# Shaping a minibinder against a poly A polymerase head domain

A tyrosine at the start of a helix, offering both an aromatic ring and a hydrogen-bonding hydroxyl, is the landmark of this site. The target is a poly A polymerase head domain-containing protein from Liquorilactobacillus satsumensis, and the binder has 69 residues.

Target sequence: MQYEKELITLVKRTPEFTEIFHILDSYQLGKALICGGALRDLVWNTLSKQPTSLLRGNIDVLYGDSAETYEQLLTRRALLGQCHSKYLWNLQNVVLNNSQTRQPFGKTPEEALTTLPETCSAVAITFEAGTFKILAPFGLQDLFNMEVHPTPRFIKDSDLLNQFKRRSALKGWEQRWPVTFFAD

Starting binder: MVKMTKEEKLEFEDEIERFLKDDPEEKEYARELLDLYEETKDKDEEAAQVFYDALNEEMAVAAVIMGWD

In silico complex, binder last:
Amino acid sequence: MQYEKELITLVKRTPEFTEIFHILDSYQLGKALICGGALRDLVWNTLSKQPTSLLRGNIDVLYGDSAETYEQLLTRRALLGQCHSKYLWNLQNVVLNNSQTRQPFGKTPEEALTTLPETCSAVAITFEAGTFKILAPFGLQDLFNMEVHPTPRFIKDSDLLNQFKRRSALKGWEQRWPVTFFAD
Amino acid sequence: MVKMTKEEKLEFEDEIERFLKDDPEEKEYARELLDLYEETKDKDEEAAQVFYDALNEEMAVAAVIMGWD
Repeated sequence: MQYEKELITLVKRTPEFTEIFHILDSYQLGKALICGGALRDLVWNTLSKQPTSLLRGNIDVLYGDSAETYEQLLTRRALLGQCHSKYLWNLQNVVLNNSQTRQPFGKTPEEALTTLPETCSAVAITFEAGTFKILAPFGLQDLFNMEVHPTPRFIKDSDLLNQFKRRSALKGWEQRWPVTFFAD
Repeated sequence: MVKMTKEEKLEFEDEIERFLKDDPEEKEYARELLDLYEETKDKDEEAAQVFYDALNEEMAVAAVIMGWD
């Protein structure tokens, strides 16, 4: 996969990722995916020669835990916030996000990754047996070319495409990075 | 007919605070929908369903926009 070695190198040079996975492991989340803004911002800050920091945005954590209730998720998030306040934890248990009354994200963390609004955000890392592994169902080209494209889910449905546009406007990424937006 | 569980209510309350913190008009709207659902859930199932569906739609959109960095 193009750019995979470059991304692994950036992740290895960012000691916060090892720290984050060690913290997550102590909450039985060691197999979770770290996705979204943490990796995207790391790449964009590096490419634009800006300081890198995982402290400015959320740490988006995708996992599946069929035994966890939402009350237990809130407790886990609160403990992370109290004991590891350095990071802004966003816990996303895909089992809890698949309620009949809400739009489903998928049945597994890997499937949920494909349903994110942007292809540049649909990038994740795992830490298994001391090794980082990249998941990028749409590749890394959009991310490394600084291009913001909707994922297939957000292209197929006019309401979701409108939400992608509203999100892009609200996030204001073009104020921080020389990104180009696509709505097709 | 949908009955909001205690767990679903906790989720809505958490999402309203986290996803709408910077949009006080939408935050108030979502809180009103939750309150209207709670006021009607045992007296008027049709009204309660309308408020639940509106709240669920509002928070599904908010989750897309603000649920990921």

Initially, the binder's first helix lies along that tyrosine, target Y70, while its third helix and tail meet the region around target R167. Every structure and outcome here is computed: a prediction, rather than an assay, settles each comparison.

## Candidate 1: G67K

Problem: Which is predicted to bind more tightly, G67K or the starting design?

Solution: The starting design, which stays. Lysine in the binder's tail keeps the backbone hydrogen bond to target N90 and adds contact with target Q92, while binder L10 leaves target E71. The tail may need glycine's small size or flexibility.

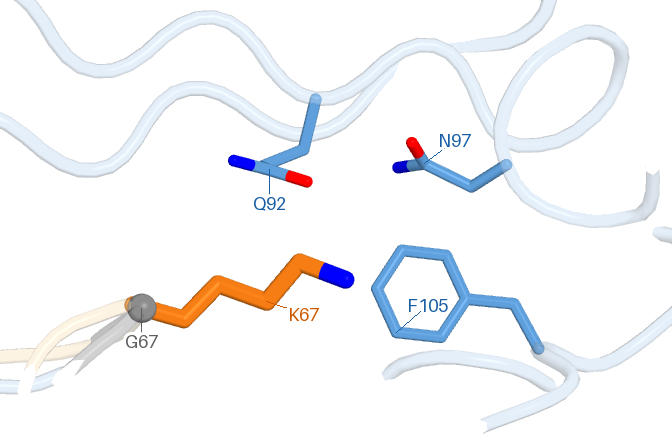
G67K, with the old residue in gray, the new one in orange and target Q92, N97 and F105 in blue. In every panel, a dashed line is a polar contact in that particular model; the text counts only contacts that most of the models share.

## Candidate 2: A60G

Problem: In which direction, if any, does A60G move predicted binding?

Solution: Upward, and A60G is carried forward. This third-helix position goes from grazing target R102 to grazing target Q163, and binder W68 loses contact with target C35. These changes do not explain the gain.

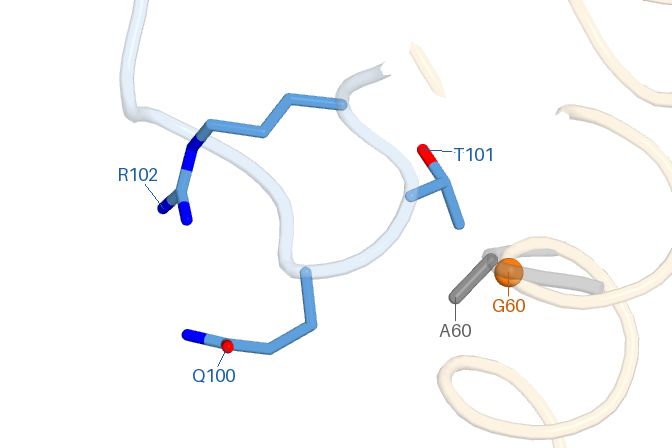
A60G with target Q100, T101 and R102.

## Candidate 3: D14Q

Problem: Is D14Q expected to make the binder stickier?

Solution: No, far less sticky, so D14 stays. This first-helix aspartate hydrogen-bonds to target Y70, rests against target Y70 and L74, and forms a salt bridge with target R77. Glutamine manages only a hydrogen bond to R77. A short, negative side chain seems to suit this spot, and a new bridge from binder E11 to R77 does not compensate.

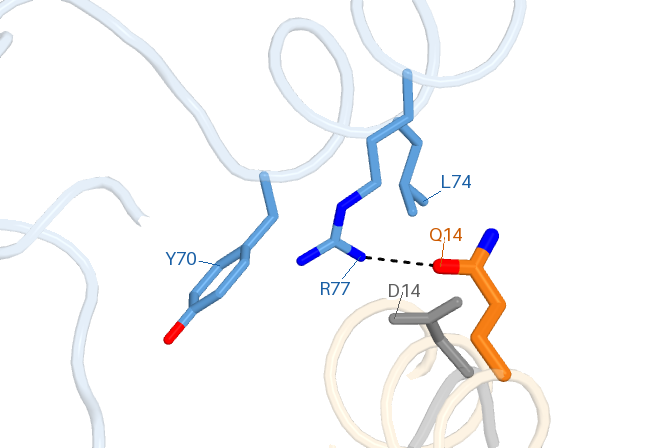
D14Q with target Y70, L74 and R77.

## Candidate 4: E8R

Problem: Compare E8R with the best design so far: which is modelled to bind more tightly?

Solution: The best design so far, by a wide margin. The first-helix glutamate touches target N98, whereas arginine finds no lasting partner. Reversing the charge may be unfavorable on a helix that faces target R77 and R102.

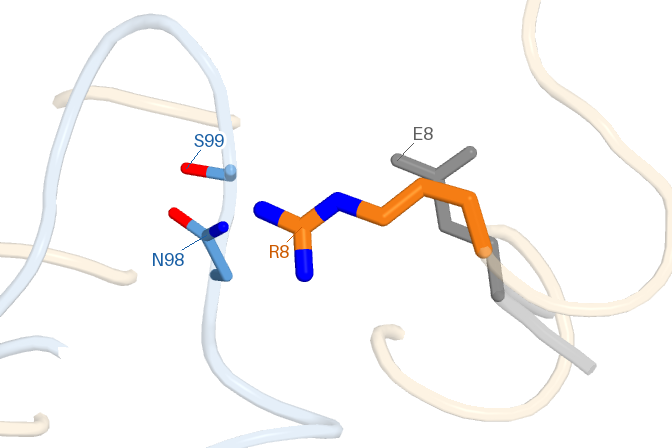
E8R with target N98 and S99.

## Candidate 5: E7D+E15Q+M66Y

Problem: For E7D+E15Q+M66Y, what is the direction of any predicted change in binding?

Solution: Sharply upward, and all three substitutions are kept. In the first helix, D7 preserves glutamate's hydrogen bonds to the backbone of target Y70 and E71, adds contact with target T69, and no longer brings its charge close to E71's. Binder Q15 hydrogen-bonds to target R102, where E15 only brushed target Y70 and T101. In the third helix, Y66 settles against target L170, which methionine scarcely reached. Each could help, but their contributions cannot be separated here.

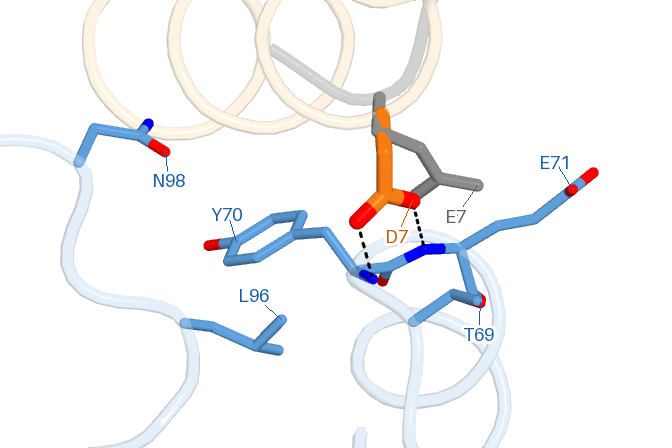
E7D with target T69, Y70, E71, L96 and N98.

## Candidate 6: W68H

Problem: Does W68H make the modelled binder stickier?

Solution: No, about equally sticky, and W68 stays. The tail's tryptophan lies against target C35, G36, D60, Q92, P104 and L116; the smaller histidine meets target L116 and P117. Both make backbone hydrogen bonds to target R167 and K171, which may matter more than ring size.

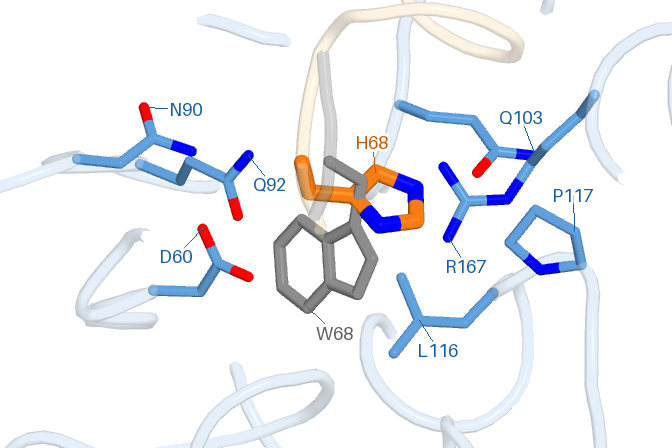
W68H with target D60, Q92, L116, P117 and R167.

## Candidate 7: E11Q

Problem: Which has the tighter predicted binding, E11Q or the best design so far?

Solution: The E11Q variant, which is carried forward. This first-helix position stays against target Y70 but gives up a salt bridge to target R102 and a hydrogen bond to target N98. Glutamine instead bonds to target Q100 and the backbone of target L96, and binder F12 and N56 also engage Q100. An amide can donate hydrogen bonds where a carboxylate cannot, which may explain the gain.

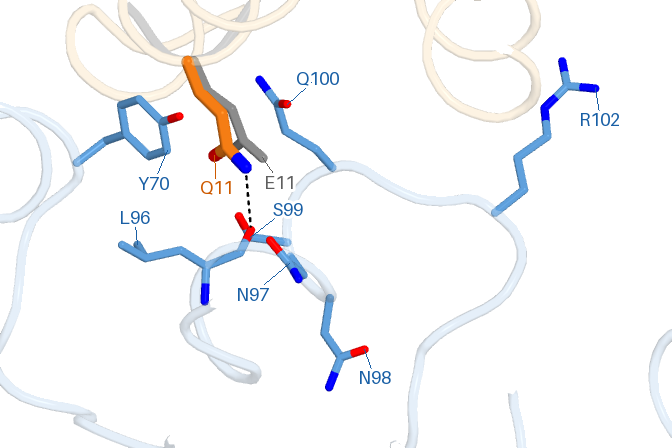
E11Q with target Y70, L96, N98, Q100 and R102.

## Candidate 8: G67D

Problem: Which way, if either, does G67D shift computed binding?

Solution: Downward, so glycine stays. Its backbone hydrogen bonds to target N90 and Q92 give way to side-chain bonds, and the backbone now bonds to target R167. Binder Q11 also loses target L96 and Q100. Making room for a side chain may displace the tail.

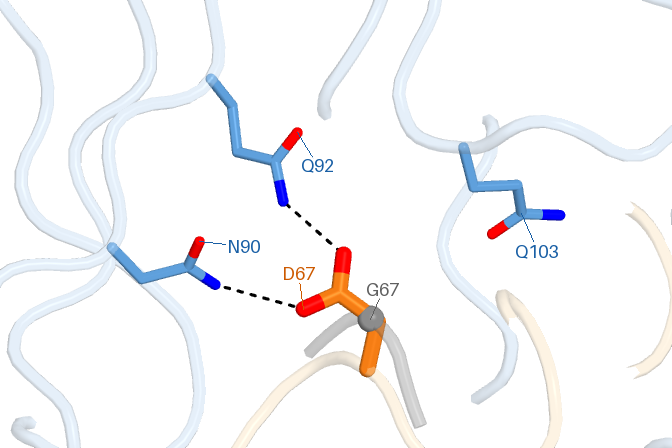
G67D with target N90, Q92 and Q103.

## Candidate 9: Q15M+R18E+E57L

Problem: Is Q15M+R18E+E57L predicted to give a stickier binder?

Solution: No, a less sticky one, and none is kept. Binder M15 rests on target T101, where glutamine only skimmed target Y70 and Q100. R18E removes a positive charge beside target R77 but loses most of that contact and forms no salt bridge. In the third helix, L57 just reaches target R102, where E57 had no stable partner. The blame cannot be pinned on one substitution.

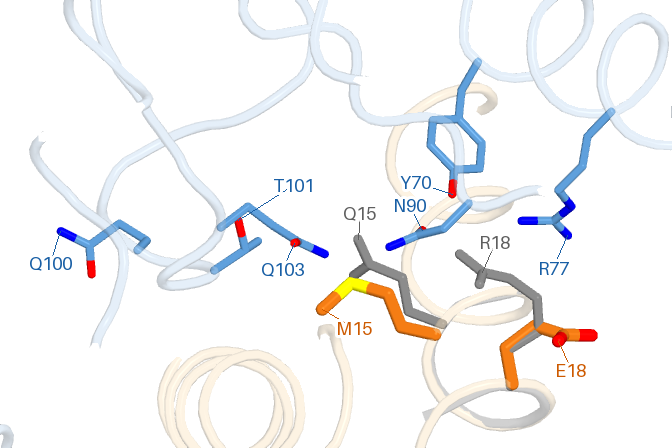
R18E and Q15M with target Y70, R77, Q100 and T101.

## Candidate 10: D7I

Problem: Between D7I and the best design so far, which is expected to hold the target more tightly?

Solution: The best design so far, by a long way. Isoleucine cannot replace aspartate's hydrogen bonds to the backbone of target Y70 and E71, and it hardly meets Y70. Aspartate probably caps the start of that target helix, where exposed backbone NH groups welcome an acceptor.

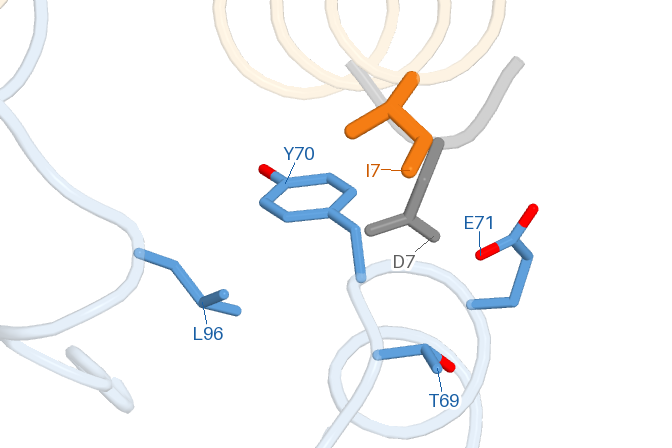
D7I with target T69, Y70, E71 and L96.

## Candidate 11: W68M

Problem: Does predicted binding rise, fall or hold with W68M?

Solution: It holds about level, and W68 stays. Methionine keeps target D60 and L116, trades target C35, L62 and Q92 for P104, and preserves the backbone bonds to target R167 and K171. An aromatic ring thus looks optional. Binder Q11 loses its bonds to target L96 and Q100 without evident cost, so that loss alone is a weak explanation for other outcomes.

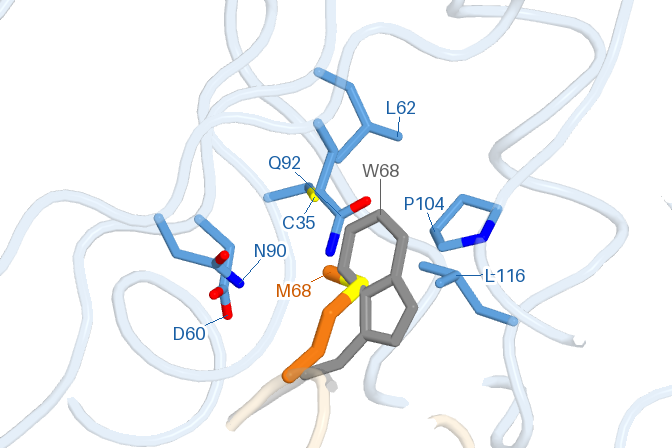
W68M with target C35, D60, L62, Q92, P104 and L116.

## Candidate 12: Y66S

Problem: Does Y66S increase the binder's predicted stickiness?

Solution: No, it lowers it greatly, so Y66 stays. Tyrosine covers target L170, while serine makes no persistent contact. Since methionine also scarcely reached that leucine, a broad ring seems well suited to burying its nonpolar surface.

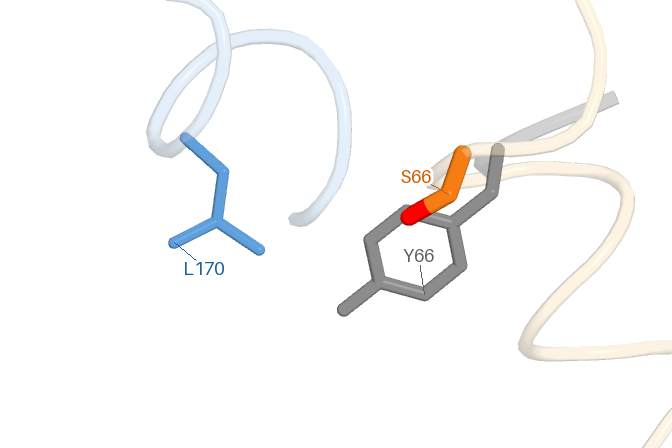
Y66S with target L170.

## Candidate 13: D7M+E8L+R18W

Problem: Compare D7M+E8L+R18W with the best design so far: which is the tighter binder in the prediction?

Solution: The best design so far, and the gap is large. Binder M7 still touches target T69 and Y70 but lacks aspartate's hydrogen bonds. Binder L8 loses E8's backbone bond and most of its contact with target Q100. Binder W18 spreads beyond target R77, arginine's neighbor, onto target W89 and N90. Losing the helix cap would fit the D7I result, though these substitutions are not separated.

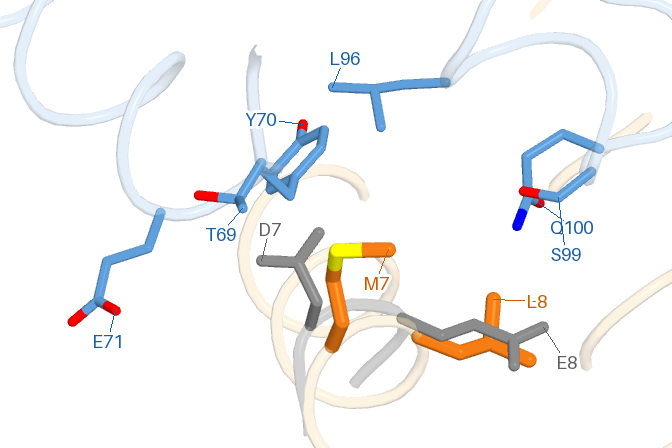
D7M and E8L with target T69, Y70, E71 and Q100.

## Candidate 14: G67E

Problem: For G67E, what is the direction of any change in modelled binding?

Solution: Downward, and glycine again stays. Glutamate hydrogen-bonds to target Q92, but the backbone bonds to target N90 and Q92 disappear. Lysine, aspartate and glutamate all fare worse here, suggesting a problem of size or backbone shape rather than the sign of the charge.

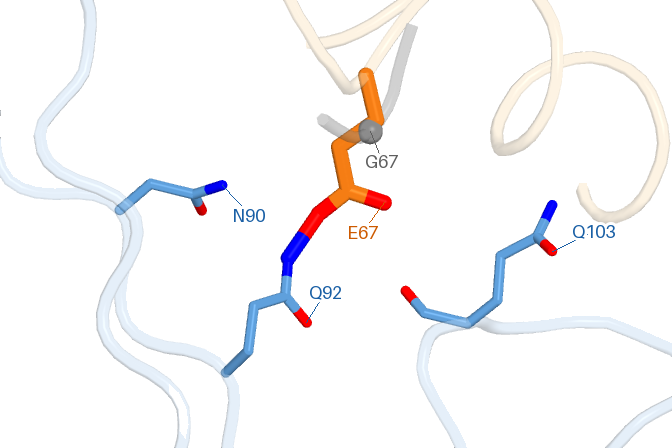
G67E with target N90, Q92 and Q103.

## Candidate 15: D7N

Problem: Is the binder expected to be stickier with D7N?

Solution: No, less sticky, so D7 stays. Asparagine keeps the contact and hydrogen bond with target Y70 but loses target T69 and the bond to target E71's backbone. It matches aspartate's size without the charge, and a partial cap may explain why it costs less than isoleucine.

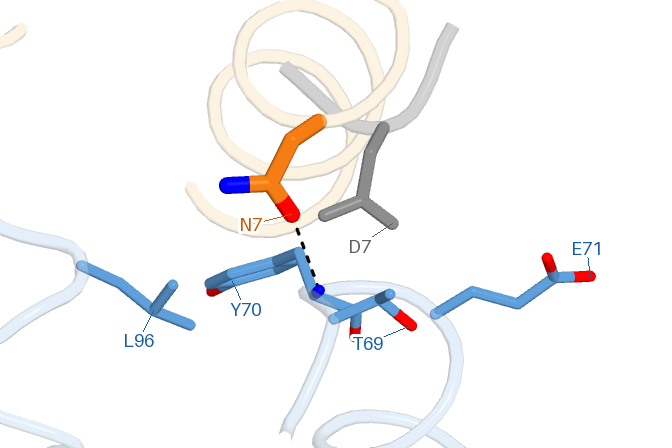
D7N with target T69, Y70, E71 and L96.

## Candidate 16: I65Q

Problem: Which is computed to bind more tightly, I65Q or the best design so far?

Solution: The best design so far. This third-helix isoleucine lies against target R166 and R167, whereas glutamine shifts to target L170. Arginine has a nonpolar stem beneath its charged tip, and isoleucine probably fits those stems better.

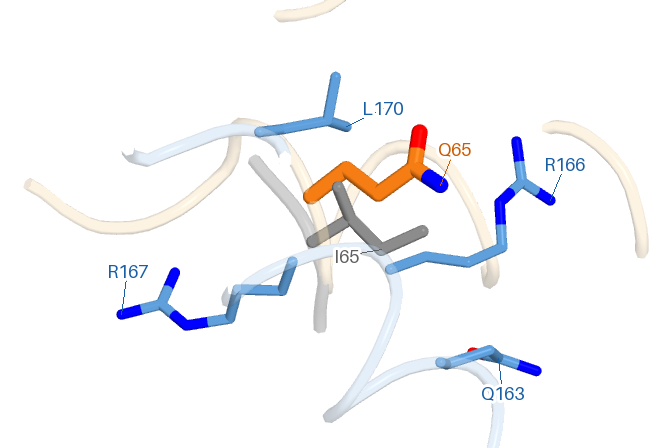
I65Q with target Q163, R166, R167 and L170.

## The resulting design

The overall best carries E7D+E11Q+E15Q+A60G+M66Y. It is predicted to bind far better than the start, with a confidently modelled interface.

Final binder: MVKMTKDEKLQFEDQIERFLKDDPEEKEYARELLDLYEETKDKDEEAAQVFYDALNEEMGVAAVIYGWD

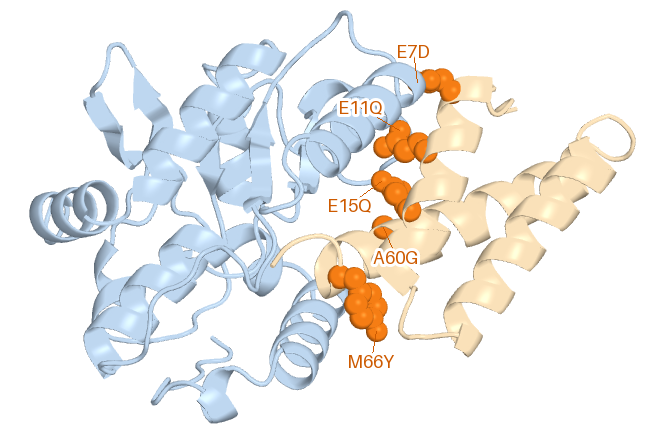
The whole final complex, with the target in pale blue, the binder in pale orange and side chains that differ from the start as orange spheres.

## What does this target want from a binder?

On the binder's first helix, the predictions favor short acidic side chains: D7 at the backbone of target Y70 and E71, and D14 beside target Y70 and R77. They prefer glutamine to glutamate at binder position 11, near target L96 and Q100, and glutamate to arginine at position 8.

On the third helix, they favor nonpolar surface, with I65 against target R166 and R167 and aromatic Y66 over target L170. Glycine outranks alanine at binder position 60 for unclear reasons.

The tail works largely through its backbone: G67 bonds to target N90 and Q92, position 68 to target R167 and K171, and the unvaried D69 to target R40, D60 and R167. Tryptophan, histidine and methionine serve about equally at 68.

The binder changes that the predictions most strongly disfavor are a hydrophobic residue at 7, arginine at 8, glutamine at 14 and serine at 66. Asparagine at 7, glutamine at 65 and charged side chains at 67 are also best avoided.